The target is GDP-mannose pyrophosphatase.

Target sequence: MSHAPEASGADAHLVETKLDSEAVFDGALLHVRRDTVRLPTGRTATREYVVHPGAVLIAPRLPDGRWIVERQFRYPVGRVFLEFPAGKRDPGESALDTGRRELAEEAGYVARAWTRLGVIHPVIGYSDEAIELWRADGLEHVGRRLDEDEHLDILAMSGAELLAALDRGEITDAKTVAALFFLERGGGVA

Starting minibinder sequence: MDEFDENMGKLPPADRAEARALYDRAKALPKGSPERKELQRQIHLVVFRAFDPELYRRIMERRG

The structures and binding effects described here may be plausible, but all were computed and none measured.

## Mutant 1: Y23F

Y23F, in helix 2 of the binder, was predicted to leave binding about the same. Tyrosine had rested against target L146, and phenylalanine did likewise. The edit removed only the hydroxyl group, so the ring appeared to be enough for this hydrophobic contact. The starting design remained the reference, the best design so far and the one on which the next mutant was built.

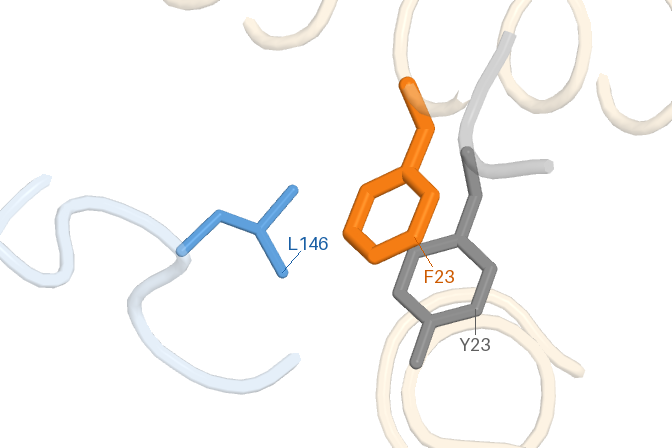
Y23F beside target L146, with the old side chain in gray, the new one in orange and the target in blue. Dashes in these pictures mark polar contacts in a single prediction; the discussion ignores those that don't recur across predictions.

## Mutant 2: N7D

N7D, in helix 1, was predicted to strengthen binding greatly. Asparagine had touched target L146 and shared a backbone-to-backbone hydrogen bond with target G143. Aspartate kept that bond, lay against target H141, G143 and R144, and formed a salt bridge with R144. The two side chains are nearly the same size, so the likely benefit was a negative charge beside an arginine-bearing target loop.

Elsewhere, binder K10, R36 and K37 gained salt bridges to target E140, E148 and D149, respectively, while binder E3 lost touch with target L146. This mutant became the reference.

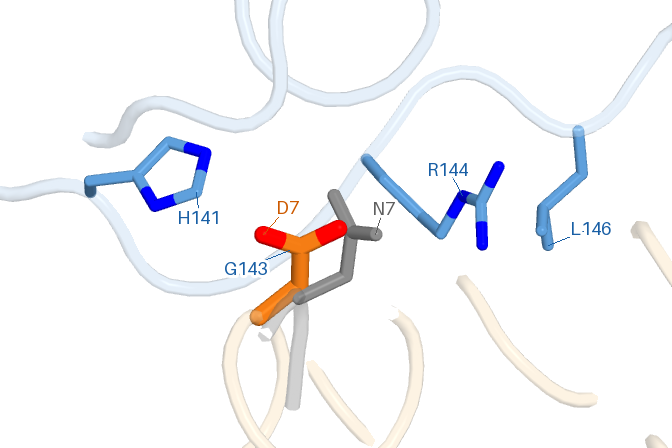
N7D with target H141, G143, R144 and L146.

## Mutant 3: H44T

The helix 3 edit H44T was predicted to be severely damaging. Histidine had sat against target E105 and L146, spanning a helix and a loop. With threonine, the binder could not be placed reliably, leaving no new contacts to inspect. The shorter, branched side chain may have been unable to fill that space with the neighbors it had in this design. The reference kept H44.

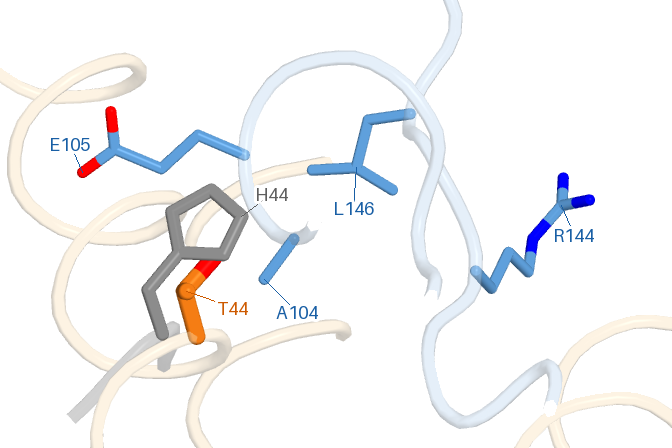
H44T with target A104, E105, R144 and L146.

## Mutant 4: F4W/H44R/V47K/D52W

Together, F4W/H44R/V47K/D52W were predicted to weaken binding sharply. In the reference, F4 in helix 1 had grazed target R144. In helix 3, H44 had met target E105 and L146, and V47 had met target V142, while D52 in the following loop had paired with target R100.

No trustworthy complex emerged for the mutant. Putting lysine at a hydrophobic contact and exchanging a salt-bridging acid for bulky tryptophan were both plausible costs, but no single edit could be blamed. None was carried forward.

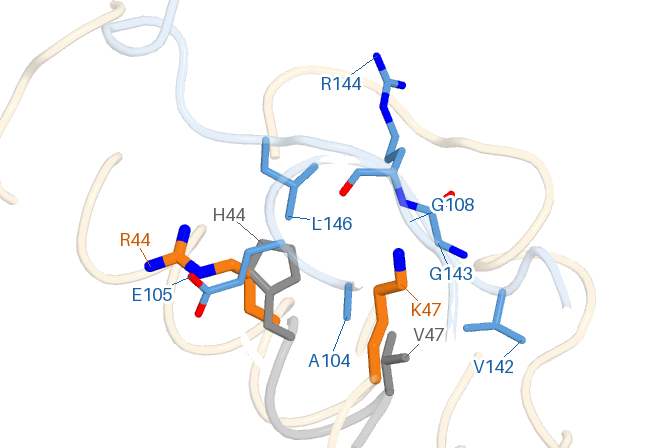
H44R and V47K, laid onto the earlier design's pose, near target A104, E105, V142 and L146.

## Mutant 5: Q40K

Q40K, in helix 3, was predicted to diminish binding greatly. Glutamine had leaned on target L146 and made hydrogen bonds to its backbone and to target E148. Lysine retained only the packing, and the salt bridge from binder K37 to target D149 also disappeared.

A positive charge might look suitable near the acidic end of this target loop. However, an amide can both donate and accept hydrogen bonds, whereas lysine only donates, and its longer reach may have fitted poorly. The edit was dropped.

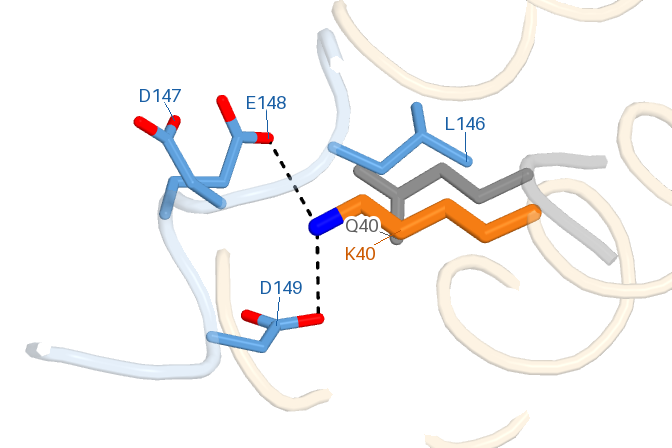
Q40K beside target L146, D147, E148 and D149.

## Mutant 6: R58N

In helix 4, R58N was predicted to weaken binding. Arginine had formed a salt bridge with target D97, although it also lay near the positive target R100. Asparagine still touched target D97 and hydrogen-bonded to it, but without the charge pairing.

Binder E54 gained a salt bridge to target R100, while binder K10 lost its bridge to target E140. On balance, the arginine's attraction to the acid seemed worth the nearby repulsion. R58 stayed in the reference.

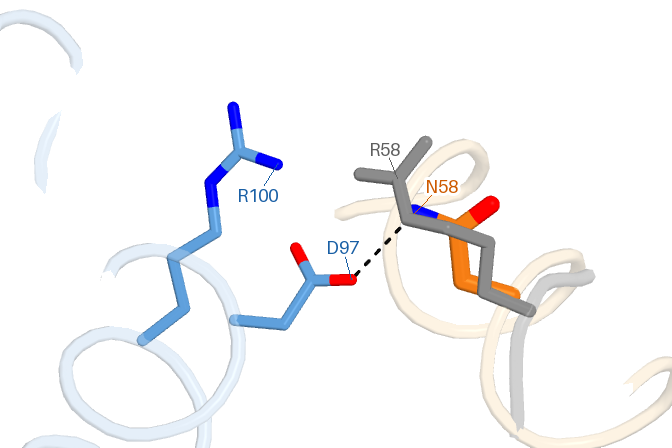
R58N with target D97 and R100.

## Mutant 7: K31L

K31L, in the loop between helices 2 and 3, was predicted to be advantageous. Lysine had made no lasting contact with the target, whereas leucine settled against target E148 and D149. Even acidic residues have carbon atoms that a nonpolar side chain can cover, which may explain the gain.

The contacts of helix 1 changed too. Binder D7 gave up its backbone bond to target G143 and its salt bridge to target R144, and both it and binder E3 now paired with target R145. The benefit therefore need not have been purely local. The new reference carried N7D/K31L.

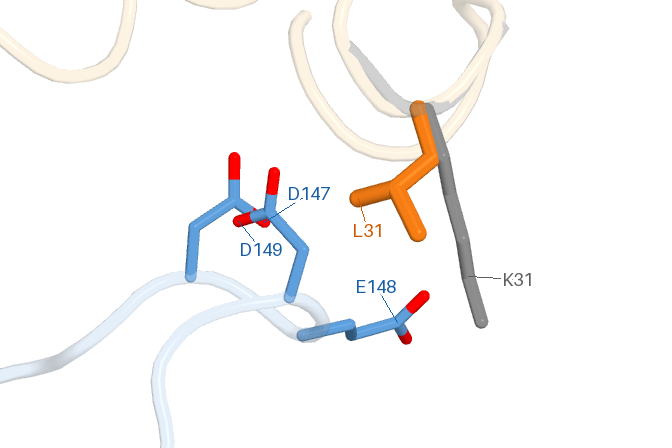
K31L, with the old binder laid onto the new pose, beside target D147, E148 and D149.

## Mutant 8: F4E/Q40R/V47Y/L55K

The combination F4E/Q40R/V47Y/L55K was predicted to be highly damaging. Binder F4 and V47 had only brushed target R145 and V142, respectively. Binder Q40 had hydrogen-bonded to the backbone of target R145 and touched target D147, and L55 in helix 4 had nestled among target D97, R100 and R101.

The mutant had no dependable placement. Lysine at position 55 would have brought positive charge close to target arginines, and arginine at 40 might not have reproduced the amide's geometry, but these effects could not be separated. The reference was unchanged.

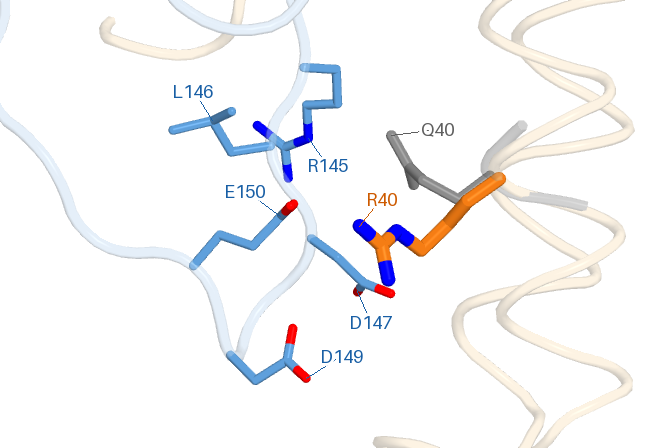
Q40R, laid onto the earlier design's pose, with target R145, L146, D147, D149 and E150.

## Mutant 9: D7N/Y23L/H44R/E61R

Binding was predicted to weaken greatly with D7N/Y23L/H44R/E61R. In the reference, target R145 had been held by a salt bridge from binder D7 and by packing and a hydrogen bond from binder Y23. Binder H44 had touched target E105, while E61 in helix 4 had no regular partner.

The edits removed both the charge and the hydroxyl facing target R145, a possible cause of the decline. The modelled complex was too uncertain to confirm this or to reveal what the new arginines did, and the set was discarded.

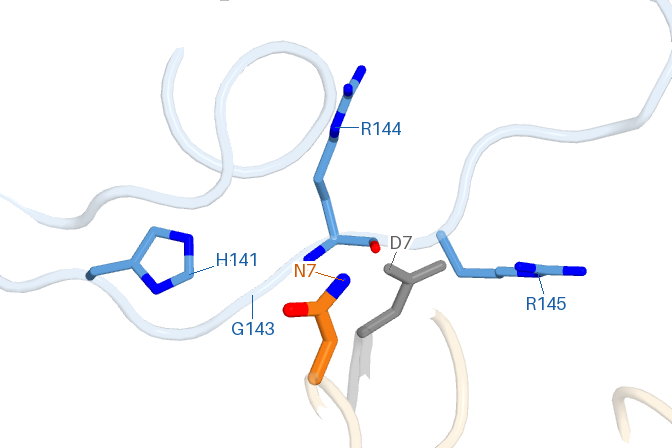
D7N, laid onto the earlier design's pose, with target H141, G143, R144 and R145.

## Mutant 10: K10N/F51L/D52W/R62K

K10N/F51L/D52W/R62K was predicted to diminish binding severely. Binder K10, in the loop after helix 1, had hydrogen-bonded to target H141 and joined F51 of helix 3 against target V142. Binder D52 had paired with target R100, and R62 in helix 4 with target E93 and D97.

No convincing bound arrangement was found. R62K preserved charge and F51L preserved hydrophobicity, but the set altered contacts at widely separated parts of the site, and the losses may have added up. None of these edits was kept.

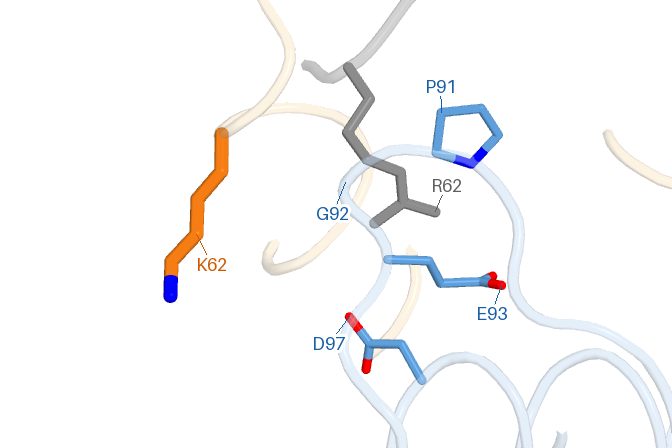
R62K, laid onto the earlier design's pose, with target P91, G92, E93 and D97.

## Mutant 11: H44T

H44T, now made in the reference containing L31, was again predicted to be severely damaging. This time a complex could be modelled, and threonine touched target E105 just as histidine had, so the local contact did not explain the result.

Farther away, binder M8 left target G143, and binder K10 and Y23 lost hydrogen bonds to target H141 and R145, respectively. Binder R41 gained a salt bridge to target D90 but approached the positive target R101. A looser hold on the target loop may have been the cost, and H44 was retained.

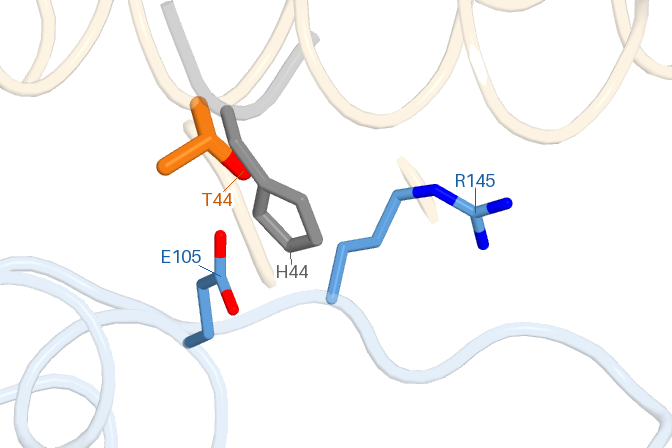
H44T with target E105 and R145.

## Mutant 12: F48L

F48L, in helix 3, was predicted to diminish binding. The phenyl ring had covered R101, A104 and E105 on the target helix, whereas the smaller leucine scarcely reached A104. Binder I59 picked up contact with target R101, but binder E3 and D7 lost their salt bridges to target R145. In this setting, reduced packing and those distant losses probably both mattered. The reference kept F48.

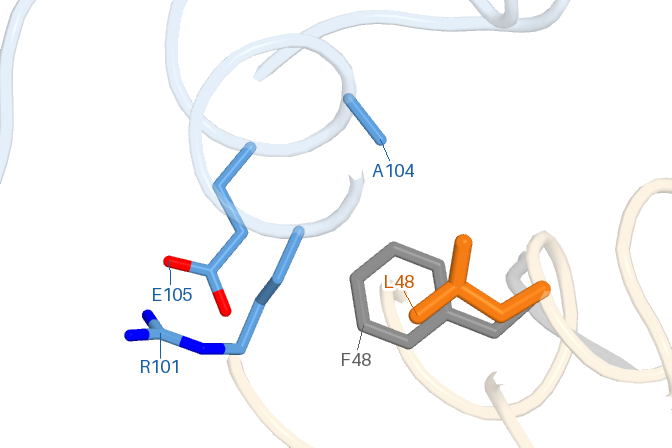
F48L with target R101, A104 and E105.

## Mutant 13: D7H/K10D/P34A/F48I

The edits D7H/K10D/P34A/F48I were predicted to weaken binding drastically. D7H removed the acid paired with target R145, and K10D reversed the charge of a residue that had engaged target H141 and V142. F48I took away the ring lying on the target helix, while P34 in helix 3 had made no persistent contact.

The mutant's position on the target was unresolved, so the loss could not be traced to a particular contact. The reference stood.

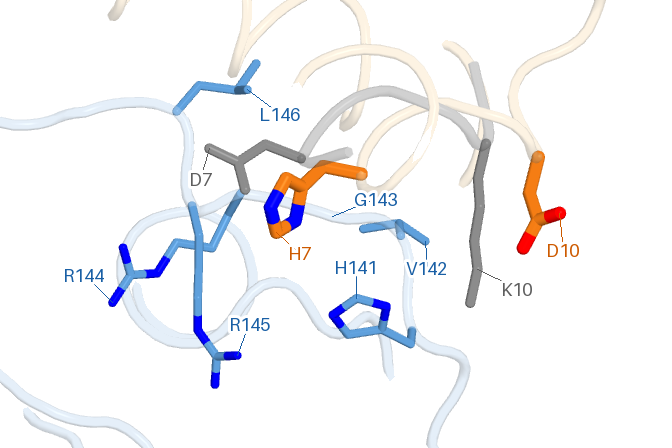
D7H and K10D with the target stretch from H141 to L146.

## Mutant 14: Q40F/H44T/F48L/I59E

Q40F/H44T/F48L/I59E was predicted to boost binding greatly. At binder position 40, a hydrogen bond to the backbone of target R145 gave way to a ring lying against target L146 and D147. Binder T44 still met target E105, and L48 only skimmed target R101 and A104. In helix 4, I59 had grazed target R101, whereas E59 touched target E93 and sat near the like charges of target D90, E93 and D97.

Binder R36 gained packing against target D147, and binder R41 a salt bridge to target D90. Meanwhile, binder E54 and R62 lost their bridges to target R100 and E93, respectively.

H44T and F48L had each been unfavorable alone, so their effects evidently depended on context. One possibility is that a larger residue at 40 and smaller ones at 44 and 48, on successive turns of helix 3, let that face sit differently. Neither Q40F nor I59E was tested alone, so the credit belonged to the set. All four edits entered the reference.

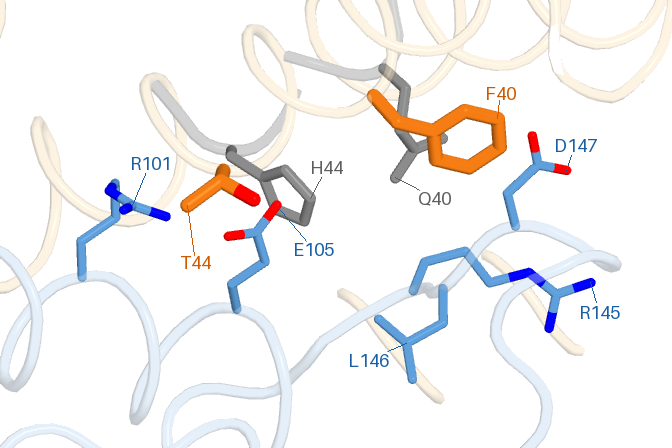
Q40F and H44T with target R101, E105, R145, L146 and D147.

## Mutant 15: D7N

D7N, which restored the starting residue, was predicted to be strongly damaging. Aspartate had formed a salt bridge with target R145. Asparagine instead touched target G143, R144 and L146 and hydrogen-bonded to the backbone of R144. Binder E3 also lost its bridge to target R145, and binder M8 came away from target R144 and R145.

The new contacts apparently could not replace the charge pairing. Together with mutant 2, this supported a negative charge at position 7 in two different backgrounds. D7 was kept.

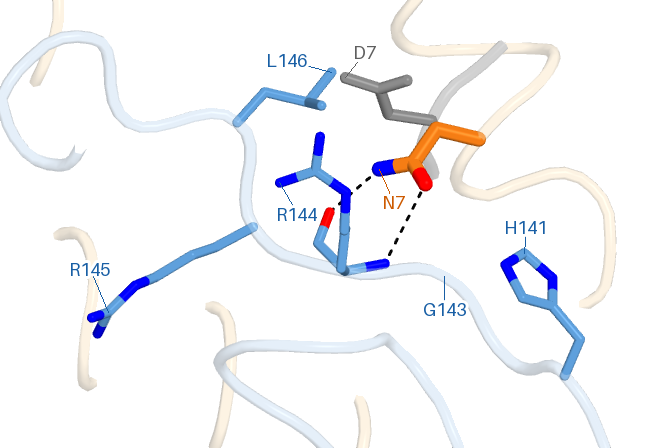
D7N with target H141, G143, R144, R145 and L146.

## Mutant 16: V47D

In helix 3, V47D was predicted to weaken binding substantially. Valine had made a hydrophobic contact with target V142, which aspartate exchanged for a salt bridge to target R145. At the same time, binder E3 lost its bridge to that arginine, and binder D7 no longer lay against it.

The new acid may have competed with helix 1 for a partner, while also paying to shed water at a nonpolar spot. A new salt bridge was thus no guarantee of a gain. V47 remained.

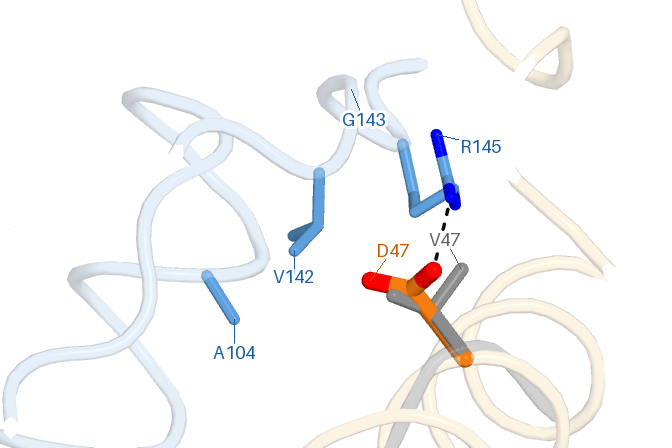
V47D with target A104, V142, G143 and R145.

## Mutant 17: T44R

T44R was predicted to diminish binding sharply. Threonine had rested on target E105, and with arginine no reliable complex was obtained. Although arginine could in principle pair with that glutamate, it may have been too long for the space or repelled by target R101. This agreed with the unfavorable combinations containing H44R. The edit was not adopted.

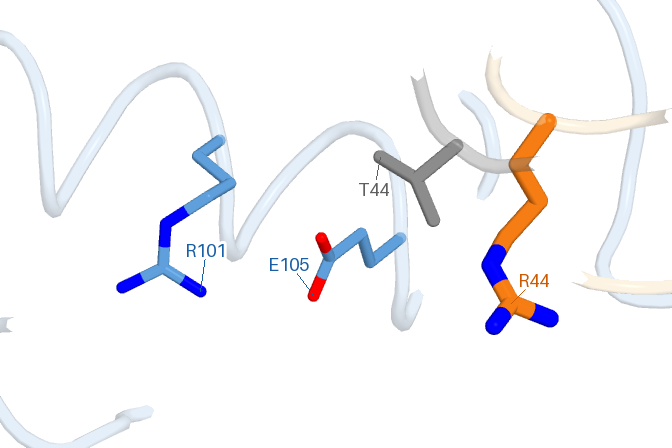
T44R with target R101 and E105.

## The resulting design

The best design overall was mutant 14, which carried N7D/K31L/Q40F/H44T/F48L/I59E relative to the start. It was predicted to bind far more strongly than the starting design, and its interface was modelled with confidence.

Final sequence: MDEFDEDMGKLPPADRAEARALYDRAKALPLGSPERKELFRQITLVVLRAFDPELYRREMERRG

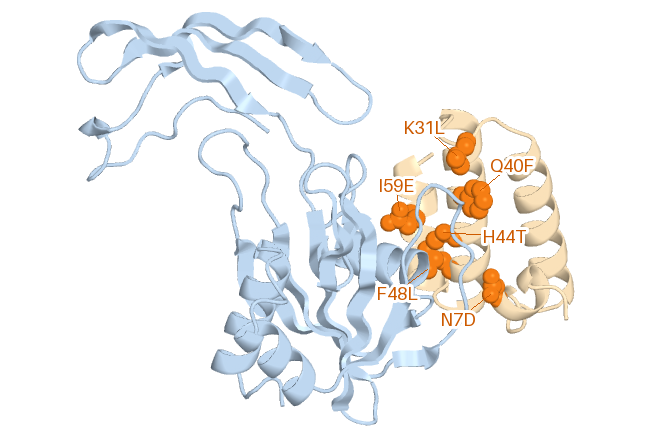
The whole final complex, with the target in pale blue, the binder in pale orange and the side chains that differ from the start as orange spheres.

## What this target wants from a binder

Along the target stretch from H141 to D149, the predictions favored chemistry matched to each segment. The clearest preference was for aspartate at binder position 7, which joined binder E3, F4, M8 and Y23 around target R145. Nonpolar binder V47 and F51 covered target V142, with binder K10 hydrogen-bonding to target H141. Toward the acidic end, the favored design placed binder L31 and F40 against the loop, with binder K27 and R36 supplying salt bridges.

On the target helix and the loop before it, the favored design combined leucine at binder position 55 with complementary charges: binder D52 for target R100, R58 for target D97, and R41 and R62 for target D90. Of these, only R58 was tested alone. Binder T44 and L48 were favored only as part of the set with F40 and E59.

The predictions argued against neutralizing binder position 7 or 58, placing lysine at 40 or arginine at 44, introducing a charge at 47, and shrinking 44 or 48 in isolation.